The binder covers a surface of a Burkholderiaceae DUF3304 domain-containing protein where strands, short helices and loops meet, mixing aromatic and aliphatic side chains with charged ones.

Target sequence: MNHLKRILTSFSLLLVATGCSALGQQGYVDVSVRTANYTEMSVDYILYDQSGKNLGMGGRANPFSKGGTGGSSCCAMLPGPGETIRVSWDEIPPGRSKGTTRHYTRDVVVIGPPPIPHDAYDYMITRFFPNQQVEVELVSEPEESLENWAPSPRRDQLFYGRRVMRQIGE

Starting design, a helical minibinder of 68 residues: MIEERKEEVRELLEIVEEKRELMSDEDYDHISDYLMVVYELVAKGRLTKEKFDKYINIAKEKMKEVMQ

Computed backbone of the complex, before any changes:
């Protein structure tokens, strides 16, 4: 575990003339962040809310042919399913390839089921696909799945060391 | 103690990295992911000692099995 760990120290309150909210942000979930890279560029990214506030989370991932993941970061309150999140990332040419790092930003709606209310663990996966396509998905799985050497509740085979390509929307 | 448990998981993750060459990609990724989930649950204050000990023992038995 050598990757950056970031702890979100703040989050935005979306105010719609209701200065009375003293609670956490509506629609936010407490998650770790995982990364799946289905491109042949390295990626380095940061997550923002819709207003441009840095959410204190991000990641890096090797090209798909080199594993396609970059570990995890824990933990932050992030926009949950149905909310908009902004992904800001660099595509970095790998190794011996000539090319220029390019920067992209995209707002996407977080997909996935609502989090399981009790005794669950929750991940937010950012997936990078060719042609600057991005998904962000919440995975929520019962904690007791850990009792039987169960695979991670995440859907991507690359988290199990298997190089199975995925298409956006799958 | 949360910090003690985080350190225990961190030490196991270091062993997994140190012994990387003894494992298949699949075994390495699975064990690493399992331990990272346990770490995250510890960090969130979500595990009783009984559950923490159970999950750690599962991980250790698997590490022993795949690092031969």
């Amino acid at each position: 575990m050598n990757h950056l760990k970031r702890i979100l120290t703040s989050f935005s309150l979306l105010l719609v003339a209701t200065g009375c909210s003293a609670l956490g942000q509506q629609g936010y979930v407490d998650v770790s962040v995982r990364t799946a890279n289905y491109t042949e560029m390295s990626v380095d990214y940061i997550l923002y809310d819709q207003s441009g506030k840095n959410l204190g989370m991000g990641g890096r991932a090797n090209p798909f042919s080199k594993g396609g993941t970059g570990g995890s970061s824990c933990c932050a309150m992030l926009p949950g399913p149905g909310e908009t999140i902004r992904v800001s990332w660099d595509e970095i040419p790998p190794g011996r390839s000539k090319g220029t790092t390019r920067h992209y930003t995209r707002d996407v709606v977080v997909i996935g089921p609502p989090p399981i209310p009790h005794d669950a663990y929750d991940y937010m996966i950012t997936r990078f696909f060719p042609n600057q396509q991005v998904e962000v998905e919440l995975v929520s799985e019962p904690e007791e799945s850990l009792e039987n050497w169960a695979p991670s509740p995440r859907r991507d085979q690359l988290f199990y060391g298997r190089r199975v390509m995925r298409q956006i929307g799958e | 103690m949360i910090e003690e448990r985080k350190e225990e998981v961190r030490e196991l993750l270091e062993i997994v990295e140190e012994k990387r060459e003894l494992m298949s990609d699949e075994d390495y990724d699975h064990i690493s992911d399992y331990l990272m989930v346990v770490y995250e649950l510890v960090a969130k204050g979500r595990l009783t000692k009984e559950k923490f000990d159970k999950y750690i023992n599962i991980a250790k038995e698997k590490m022993k099995e795949v690092m031969q």

Every structure and binding outcome here is computed, not measured. Each step makes swaps in the reference, the best binder so far, and they carry forward only where stated. Target residues are labelled as such; all others are the binder's.

## Step 1: Along helix 2

Q: Glu26 pairs with target Arg162, while Ile31, Tyr34 and Leu41 cover target Trp149, Leu146 and Tyr121. Is predicted binding lower or higher after p.Glu26Asp/p.Ile31Leu/p.Tyr34Phe/p.Leu41Val?

A: Much lower. No reliable docking emerges, suggesting that even conservative swaps can together spoil the fit.

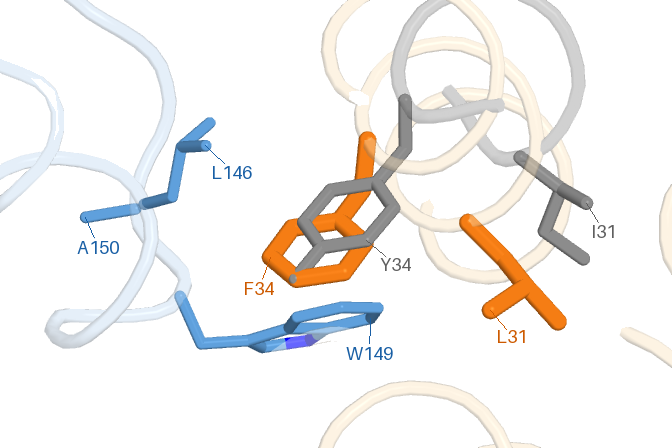
Swaps p.Tyr34Phe/p.Ile31Leu, with old side chains gray, new ones orange, and target Leu146 and Trp149 blue. Here and below, any dashes link polar atoms that lie close in one sampled model; the text counts only contacts that most of the models share.

## Step 2: Across the face

Q: Asp29 touches target Tyr160 and Gly161; Leu41, loop residue Leu47 and helix 3's Tyr55 cover target Tyr121, Glu143 and Leu146. Does p.Asp29Glu/p.Leu41Tyr/p.Leu47Phe/p.Tyr55Arg hurt or help modelled binding?

A: It hurts greatly, leaving the binder's placement uncertain. Added bulk and charge may disrupt the packing.

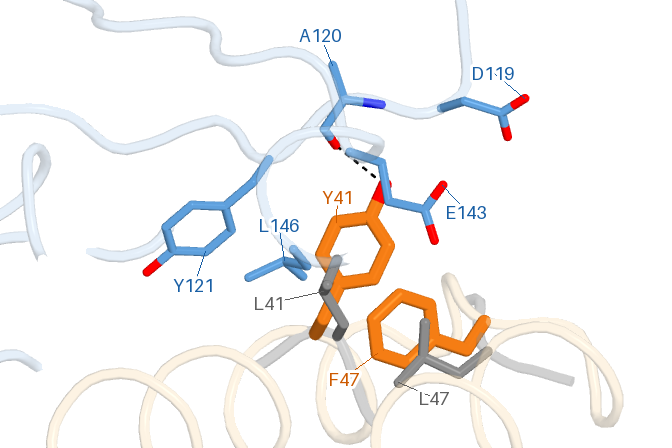
Swaps p.Leu41Tyr/p.Leu47Phe beside target Tyr121 and Glu143.

## Step 3: Center and loop

Q: Tyr34 and loop residue Arg46 hydrogen-bond to the target backbone at Leu146 and Ala120, respectively. Val37 meets target Tyr121 and Leu146; Ala59 grazes target Trp149. Is p.Tyr34Phe/p.Val37Ile/p.Arg46Ala/p.Ala59Asp predicted to bind worse than the reference?

A: Yes, worse. Phe34 and Ile37 preserve the packing, but both backbone bonds disappear, a plausible cause.

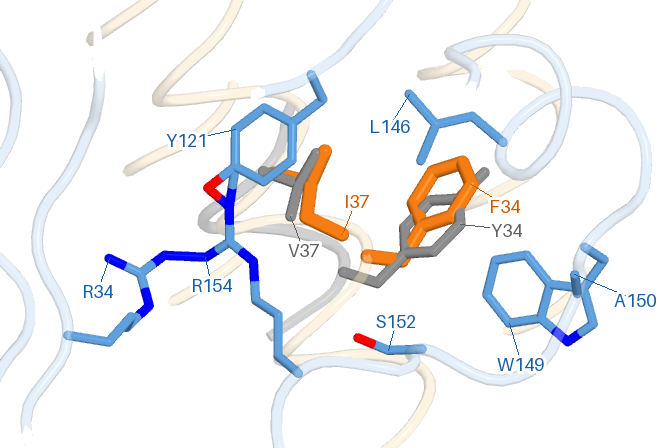
Swaps p.Val37Ile/p.Tyr34Phe with target Tyr121, Leu146 and Trp149.

## Step 4: Charged positions

Q: Helix 1's Arg10 and Glu17 lack stable target contacts. Glu26 pairs with target Arg162, and Asp29 bonds to target Gly161's backbone. How does p.Arg10Glu/p.Glu17Arg/p.Glu26Asp/p.Asp29Ser affect predicted binding?

A: Negligibly, most likely. Asp26 keeps the salt bridge and Ser29 touches only target Tyr160, so the backbone bond seems dispensable.

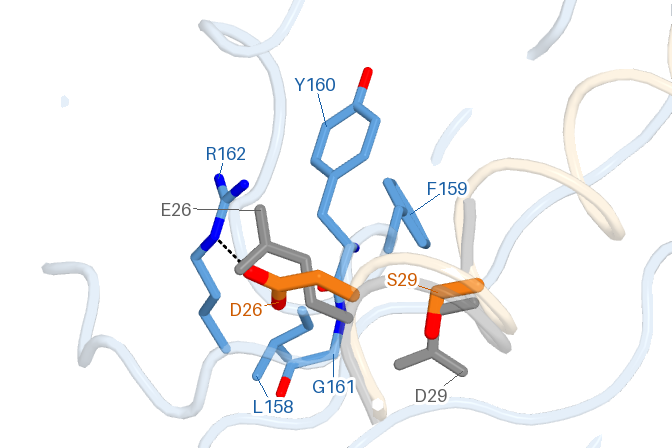
Swaps p.Asp29Ser/p.Glu26Asp near target Tyr160, Gly161 and Arg162.

## Step 5: Position 40

Q: Helix 2's Glu40 hydrogen-bonds to target Ser32 and Ser72 and pairs with target Arg34. Is computed binding lower or higher after p.Glu40Lys?

A: Lower. Lys40 rests against target Cys75, the binder shifts, and Glu26 loses its salt bridge. These polar partners probably prefer a hydrogen-bond acceptor to a positive amine.

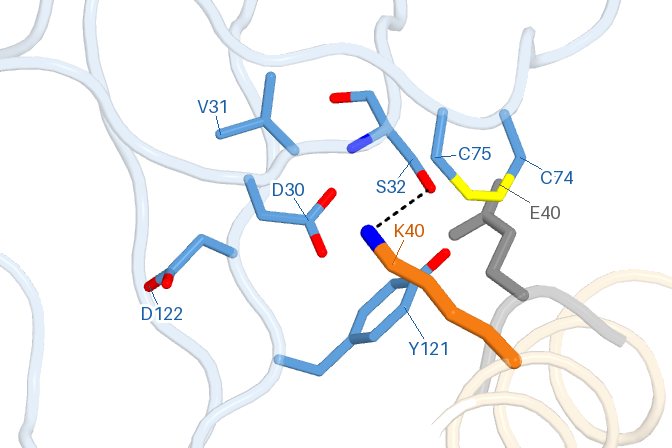
Swap p.Glu40Lys with target Ser32, Cys74 and Cys75.

## Step 6: Position 59

Q: Ala59, on helix 3, brushes target Trp149. Does p.Ala59Glu hurt or help predicted binding?

A: Neither. Glu59 finds no lasting partner, and gains and losses elsewhere apparently balance.

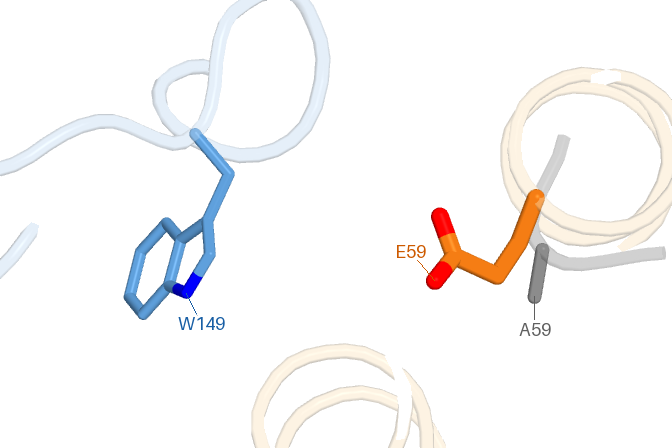
Swap p.Ala59Glu with target Trp149.

## Step 7: Three helices

Q: His30 hydrogen-bonds to target Trp149, Ile58 touches target Glu147 and Trp149, Glu40 holds its polar partners, and Arg10 lies outside the interface. Is p.Arg10Lys/p.His30Leu/p.Glu40Gln/p.Ile58Phe expected to bind worse than the reference?

A: Yes, far worse. Leu30 packs without the hydrogen bond, Gln40 trades its polar partners for target Asp122's backbone, and Phe58 leaves target Glu147. The polar losses may matter, though no swap is isolated.

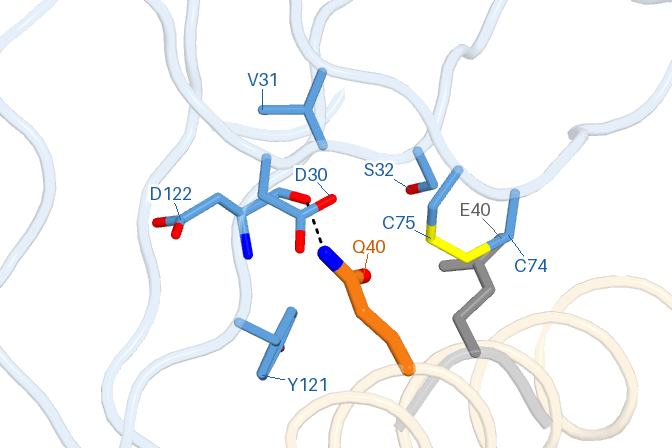
Swap p.Glu40Gln beside target Cys74, Cys75 and Asp122.

## Step 8: Tyrosines and salt bridges

Q: Glu26 and Lys51 pair with target Arg162 and Glu143, respectively; Tyr34 and Tyr55 both touch target Leu146. What is the modelled impact of p.Glu26Gln/p.Tyr34Phe/p.Lys51Gln/p.Tyr55Asn on binding?

A: Strongly negative, most likely. The complex cannot be placed reliably, perhaps because charge pairing and aromatic packing are reduced together.

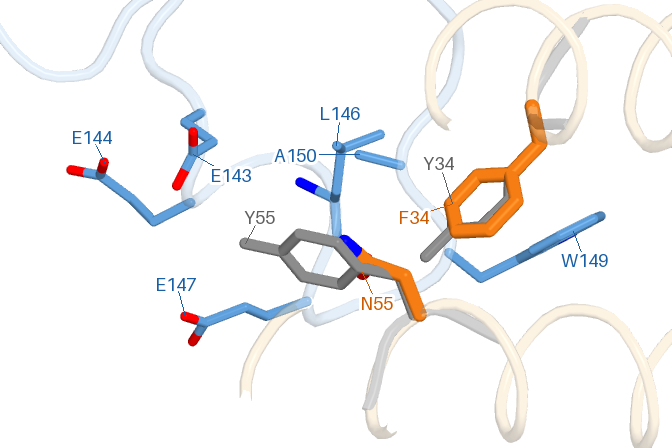
Swaps p.Tyr34Phe/p.Tyr55Asn overlaid on the reference's pose, near target Glu143, Leu146 and Trp149.

## Step 9: Position 62

Q: Helix 3's Lys62 leans on target Trp149. Is predicted binding lower or higher after p.Lys62Tyr?

A: Neither; essentially the same. Tyr62 makes no persistent contact, suggesting this position contributes little.

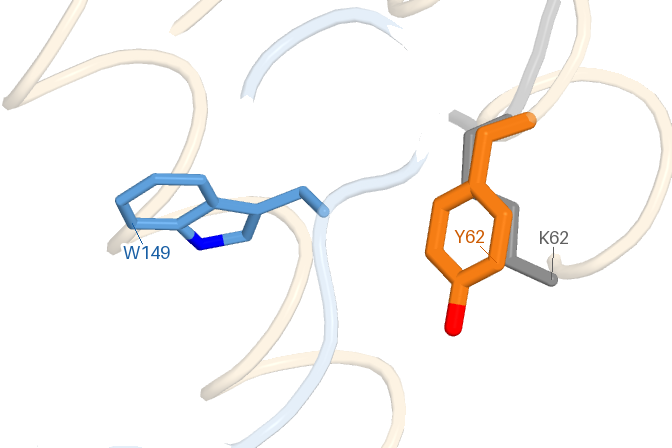
Swap p.Lys62Tyr with target Trp149.

## Step 10: Acids and bases

Q: Helix 2's Asp33 pairs with target Arg34, Asp25 skims target Gly161, Lys62 meets target Trp149, and Arg10 has no target partner. Does p.Arg10Gln/p.Asp25Ala/p.Asp33Thr/p.Lys62Ile hurt or help computed binding?

A: It hurts greatly. Thr33 settles against target Trp149 and Phe159, while Ile31 loses its packing. The missing salt bridge is one plausible contributor.

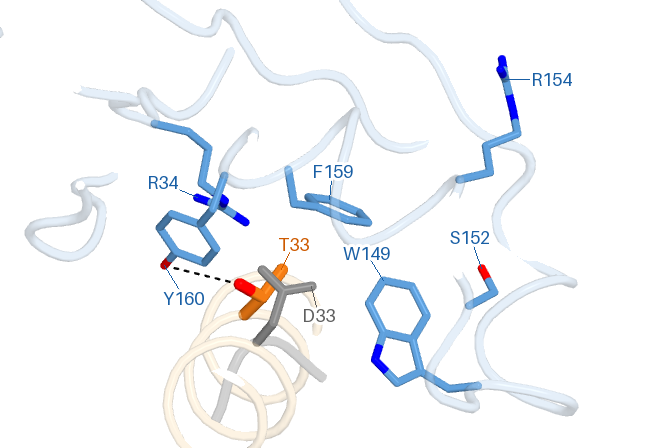
Swap p.Asp33Thr with target Arg34, Trp149 and Phe159.

## Step 11: Position 55

Q: Tyr55 lies against target Glu143 and Leu146. Is p.Tyr55Phe predicted to bind worse than the reference?

A: No, far better, and it becomes the reference. Phe55 keeps both partners, Lys44 gains target Cys74, and Glu40 loses its salt bridge. A ring without a hydroxyl may be easier to bury beside leucine, although the contacts alone do not explain so large a gain.

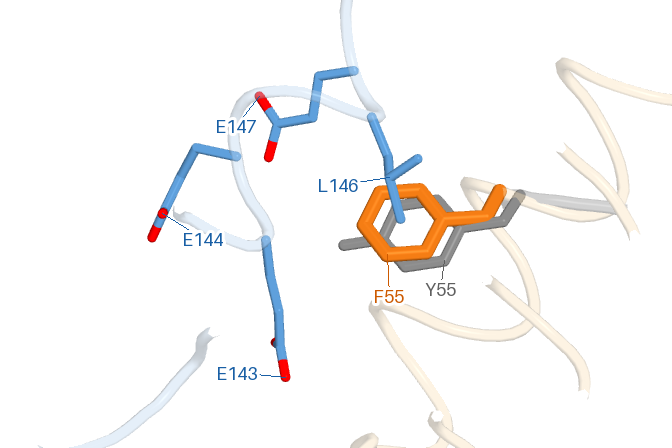
Swap p.Tyr55Phe beside target Glu143 and Leu146.

## Step 12: Position 44

Q: Lys44, late in helix 2, lies along target Val31, Cys74 and Cys75 and bonds to target Asp122's backbone. How would you describe the predicted impact of p.Lys44Asp?

A: Strongly negative, most likely. Asp44 loses these contacts and the binder shifts. Aspartate probably lacks the reach, and it cannot donate the hydrogen bond.

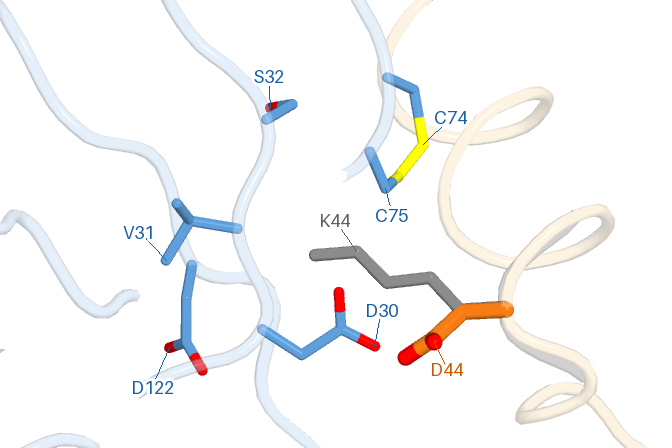
Swap p.Lys44Asp with target Cys74, Cys75 and Asp122.

## Step 13: Position 34

Q: Tyr34 packs against target Leu146 and Trp149, bonding to the former's backbone. Is modelled binding lower or higher after p.Tyr34Gln?

A: Lower. Gln34 keeps target Trp149 and bonds to target Arg154, which apparently cannot replace the hold on target Leu146.

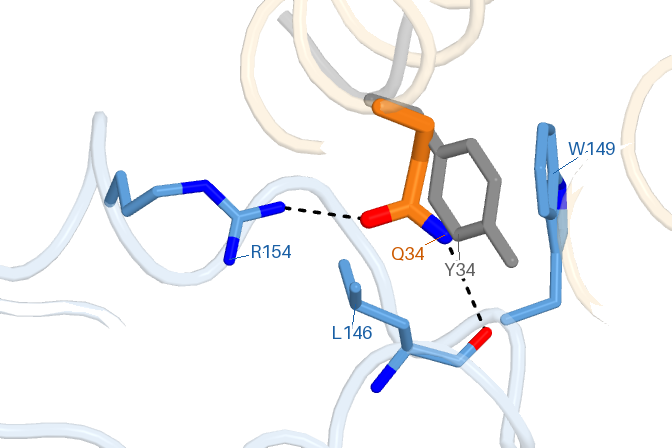
Swap p.Tyr34Gln with target Leu146, Trp149 and Arg154.

## Step 14: Side-chain sizes

Q: Glu26 now only grazes target Arg162. Tyr34 and Val37 cover target Leu146, and Glu40 bonds to target Ser32, Ser72 and Tyr121. Does p.Glu26Ser/p.Tyr34Met/p.Val37Phe/p.Glu40Tyr hurt or help predicted binding?

A: It hurts greatly. No dependable arrangement appears; the new rings may crowd the interface while hydrogen bonds are lost.

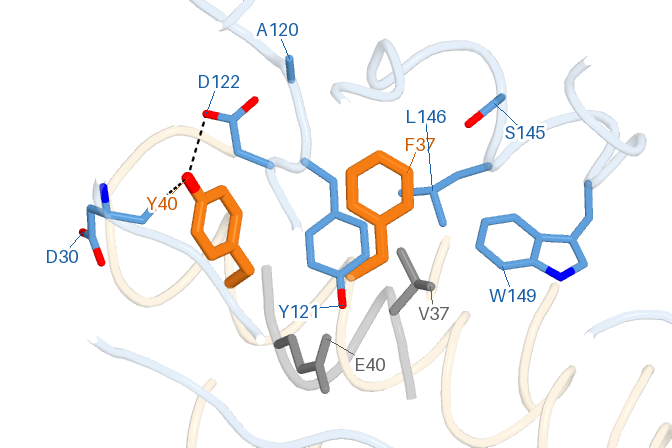
Swaps p.Glu40Tyr/p.Val37Phe near target Tyr121 and Leu146.

## Step 15: Position 29

Q: Asp29 touches target Tyr160 and bonds to target Gly161's backbone. Is p.Asp29Phe expected to bind worse than the reference?

A: Yes, worse. Phe29 finds no stable contact, and Asp33 loses a salt bridge to target Arg155. This ring seemingly offers nothing in exchange.

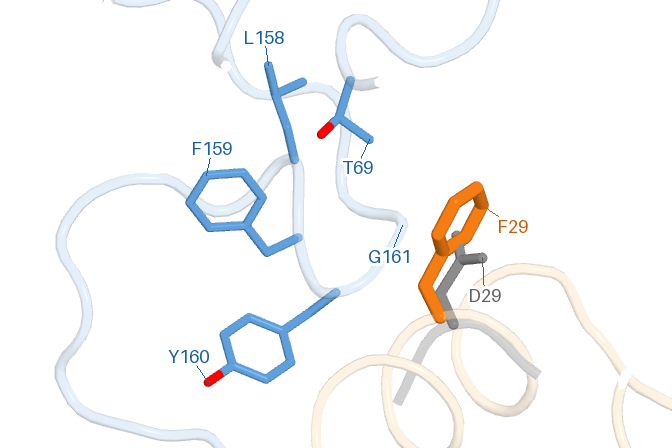
Swap p.Asp29Phe with target Tyr160 and Gly161.

## Step 16: Both ends of helix 2

Q: His30 and Ile31 meet target Trp149, Leu41 meets target Tyr121, and Lys44 lies along target Cys74 and Cys75. What is the computed impact of p.His30Asp/p.Ile31Leu/p.Leu41Phe/p.Lys44Gly?

A: Strongly negative, most likely. Phe41 packs more broadly, but Asp30 in the binder scarcely reaches the target, Gly44 loses contact, and the binder moves. Shortening those side chains probably outweighs the added packing.

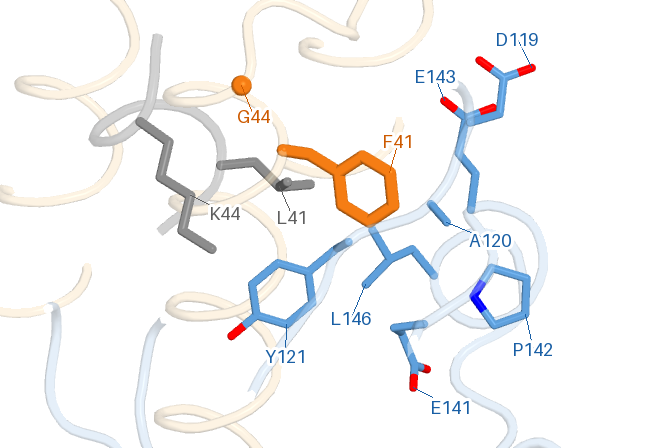
Swaps p.Leu41Phe/p.Lys44Gly with target Tyr121, Glu143 and Leu146.

## Step 17: Polarity and charge

Q: Glu11 lies outside the interface, Met36 brushes target Ser72, Val37 covers target Tyr121 and Leu146, and Lys44 spans target Val31, Cys74 and Cys75. Is predicted binding lower or higher after p.Glu11Lys/p.Met36Asp/p.Val37Thr/p.Lys44Arg?

A: Much lower. Thr37 gains hydrogen bonds to target Arg34 and Arg155, but Arg44 packs only against target Cys75, and Glu40 leaves target Tyr121. New polar bonds may not repay lost packing.

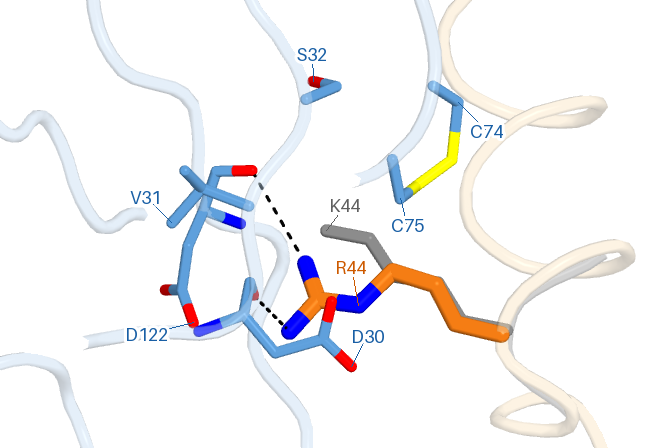
Swap p.Lys44Arg with target Asp30, Cys75 and Asp122.

## Step 18: Around the rim

Q: Arg5 has no target partner, Asp29 contacts target Tyr160 and Gly161, Met36 skims target Ser72, and Arg46 now just brushes target Ala120. Does p.Arg5Lys/p.Asp29Tyr/p.Met36Thr/p.Arg46Lys hurt or help modelled binding?

A: It helps, and all four swaps carry forward. Tyr29 keeps the packing without the backbone bond, Lys46 bonds to target Ala120's backbone, and Asp33 gains packing against target Arg155. Any of these could contribute.

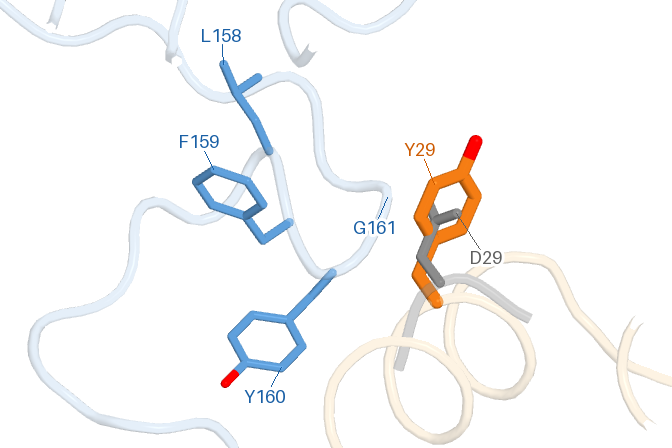
Swap p.Asp29Tyr beside target Tyr160 and Gly161.

## What this target wants

The best design overall carries p.Arg5Lys/p.Asp29Tyr/p.Met36Thr/p.Arg46Lys/p.Tyr55Phe. It has a confidently modelled interface and is predicted to bind far better than the start.

Final sequence: MIEEKKEEVRELLEIVEEKRELMSDEDYYHISDYLTVVYELVAKGKLTKEKFDKFINIAKEKMKEVMQ

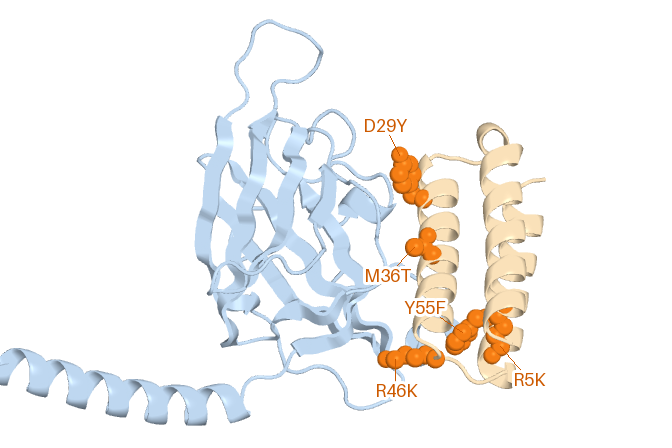
The final complex, with the target pale blue, the binder pale orange, and side chains that differ from the start as orange spheres.

The predictions favor a nonpolar center over target Tyr121, Leu146 and Trp149. Single swaps support phenylalanine at binder position 55 and tyrosine at 34. Ile31, Val37, Leu41 and Ile58 complete this patch, though they are changed only in combinations.

Around it, the predictions favor Glu40 accepting hydrogen bonds from target Ser32 and Ser72, and Lys44 stretching past target Cys74 and Cys75 to the target backbone. Less directly, they support His30 against target Trp149 and Asp33 paired with target Arg34 and Arg155.

Positions 59 and 62 tolerate the single swaps tried. Position 29 is less predictable: phenylalanine alone fares worse, yet tyrosine belongs to an improved combination. The predictions discourage reversing the charge at 40 or 44, replacing the ring at 34, and changing several central contacts at once.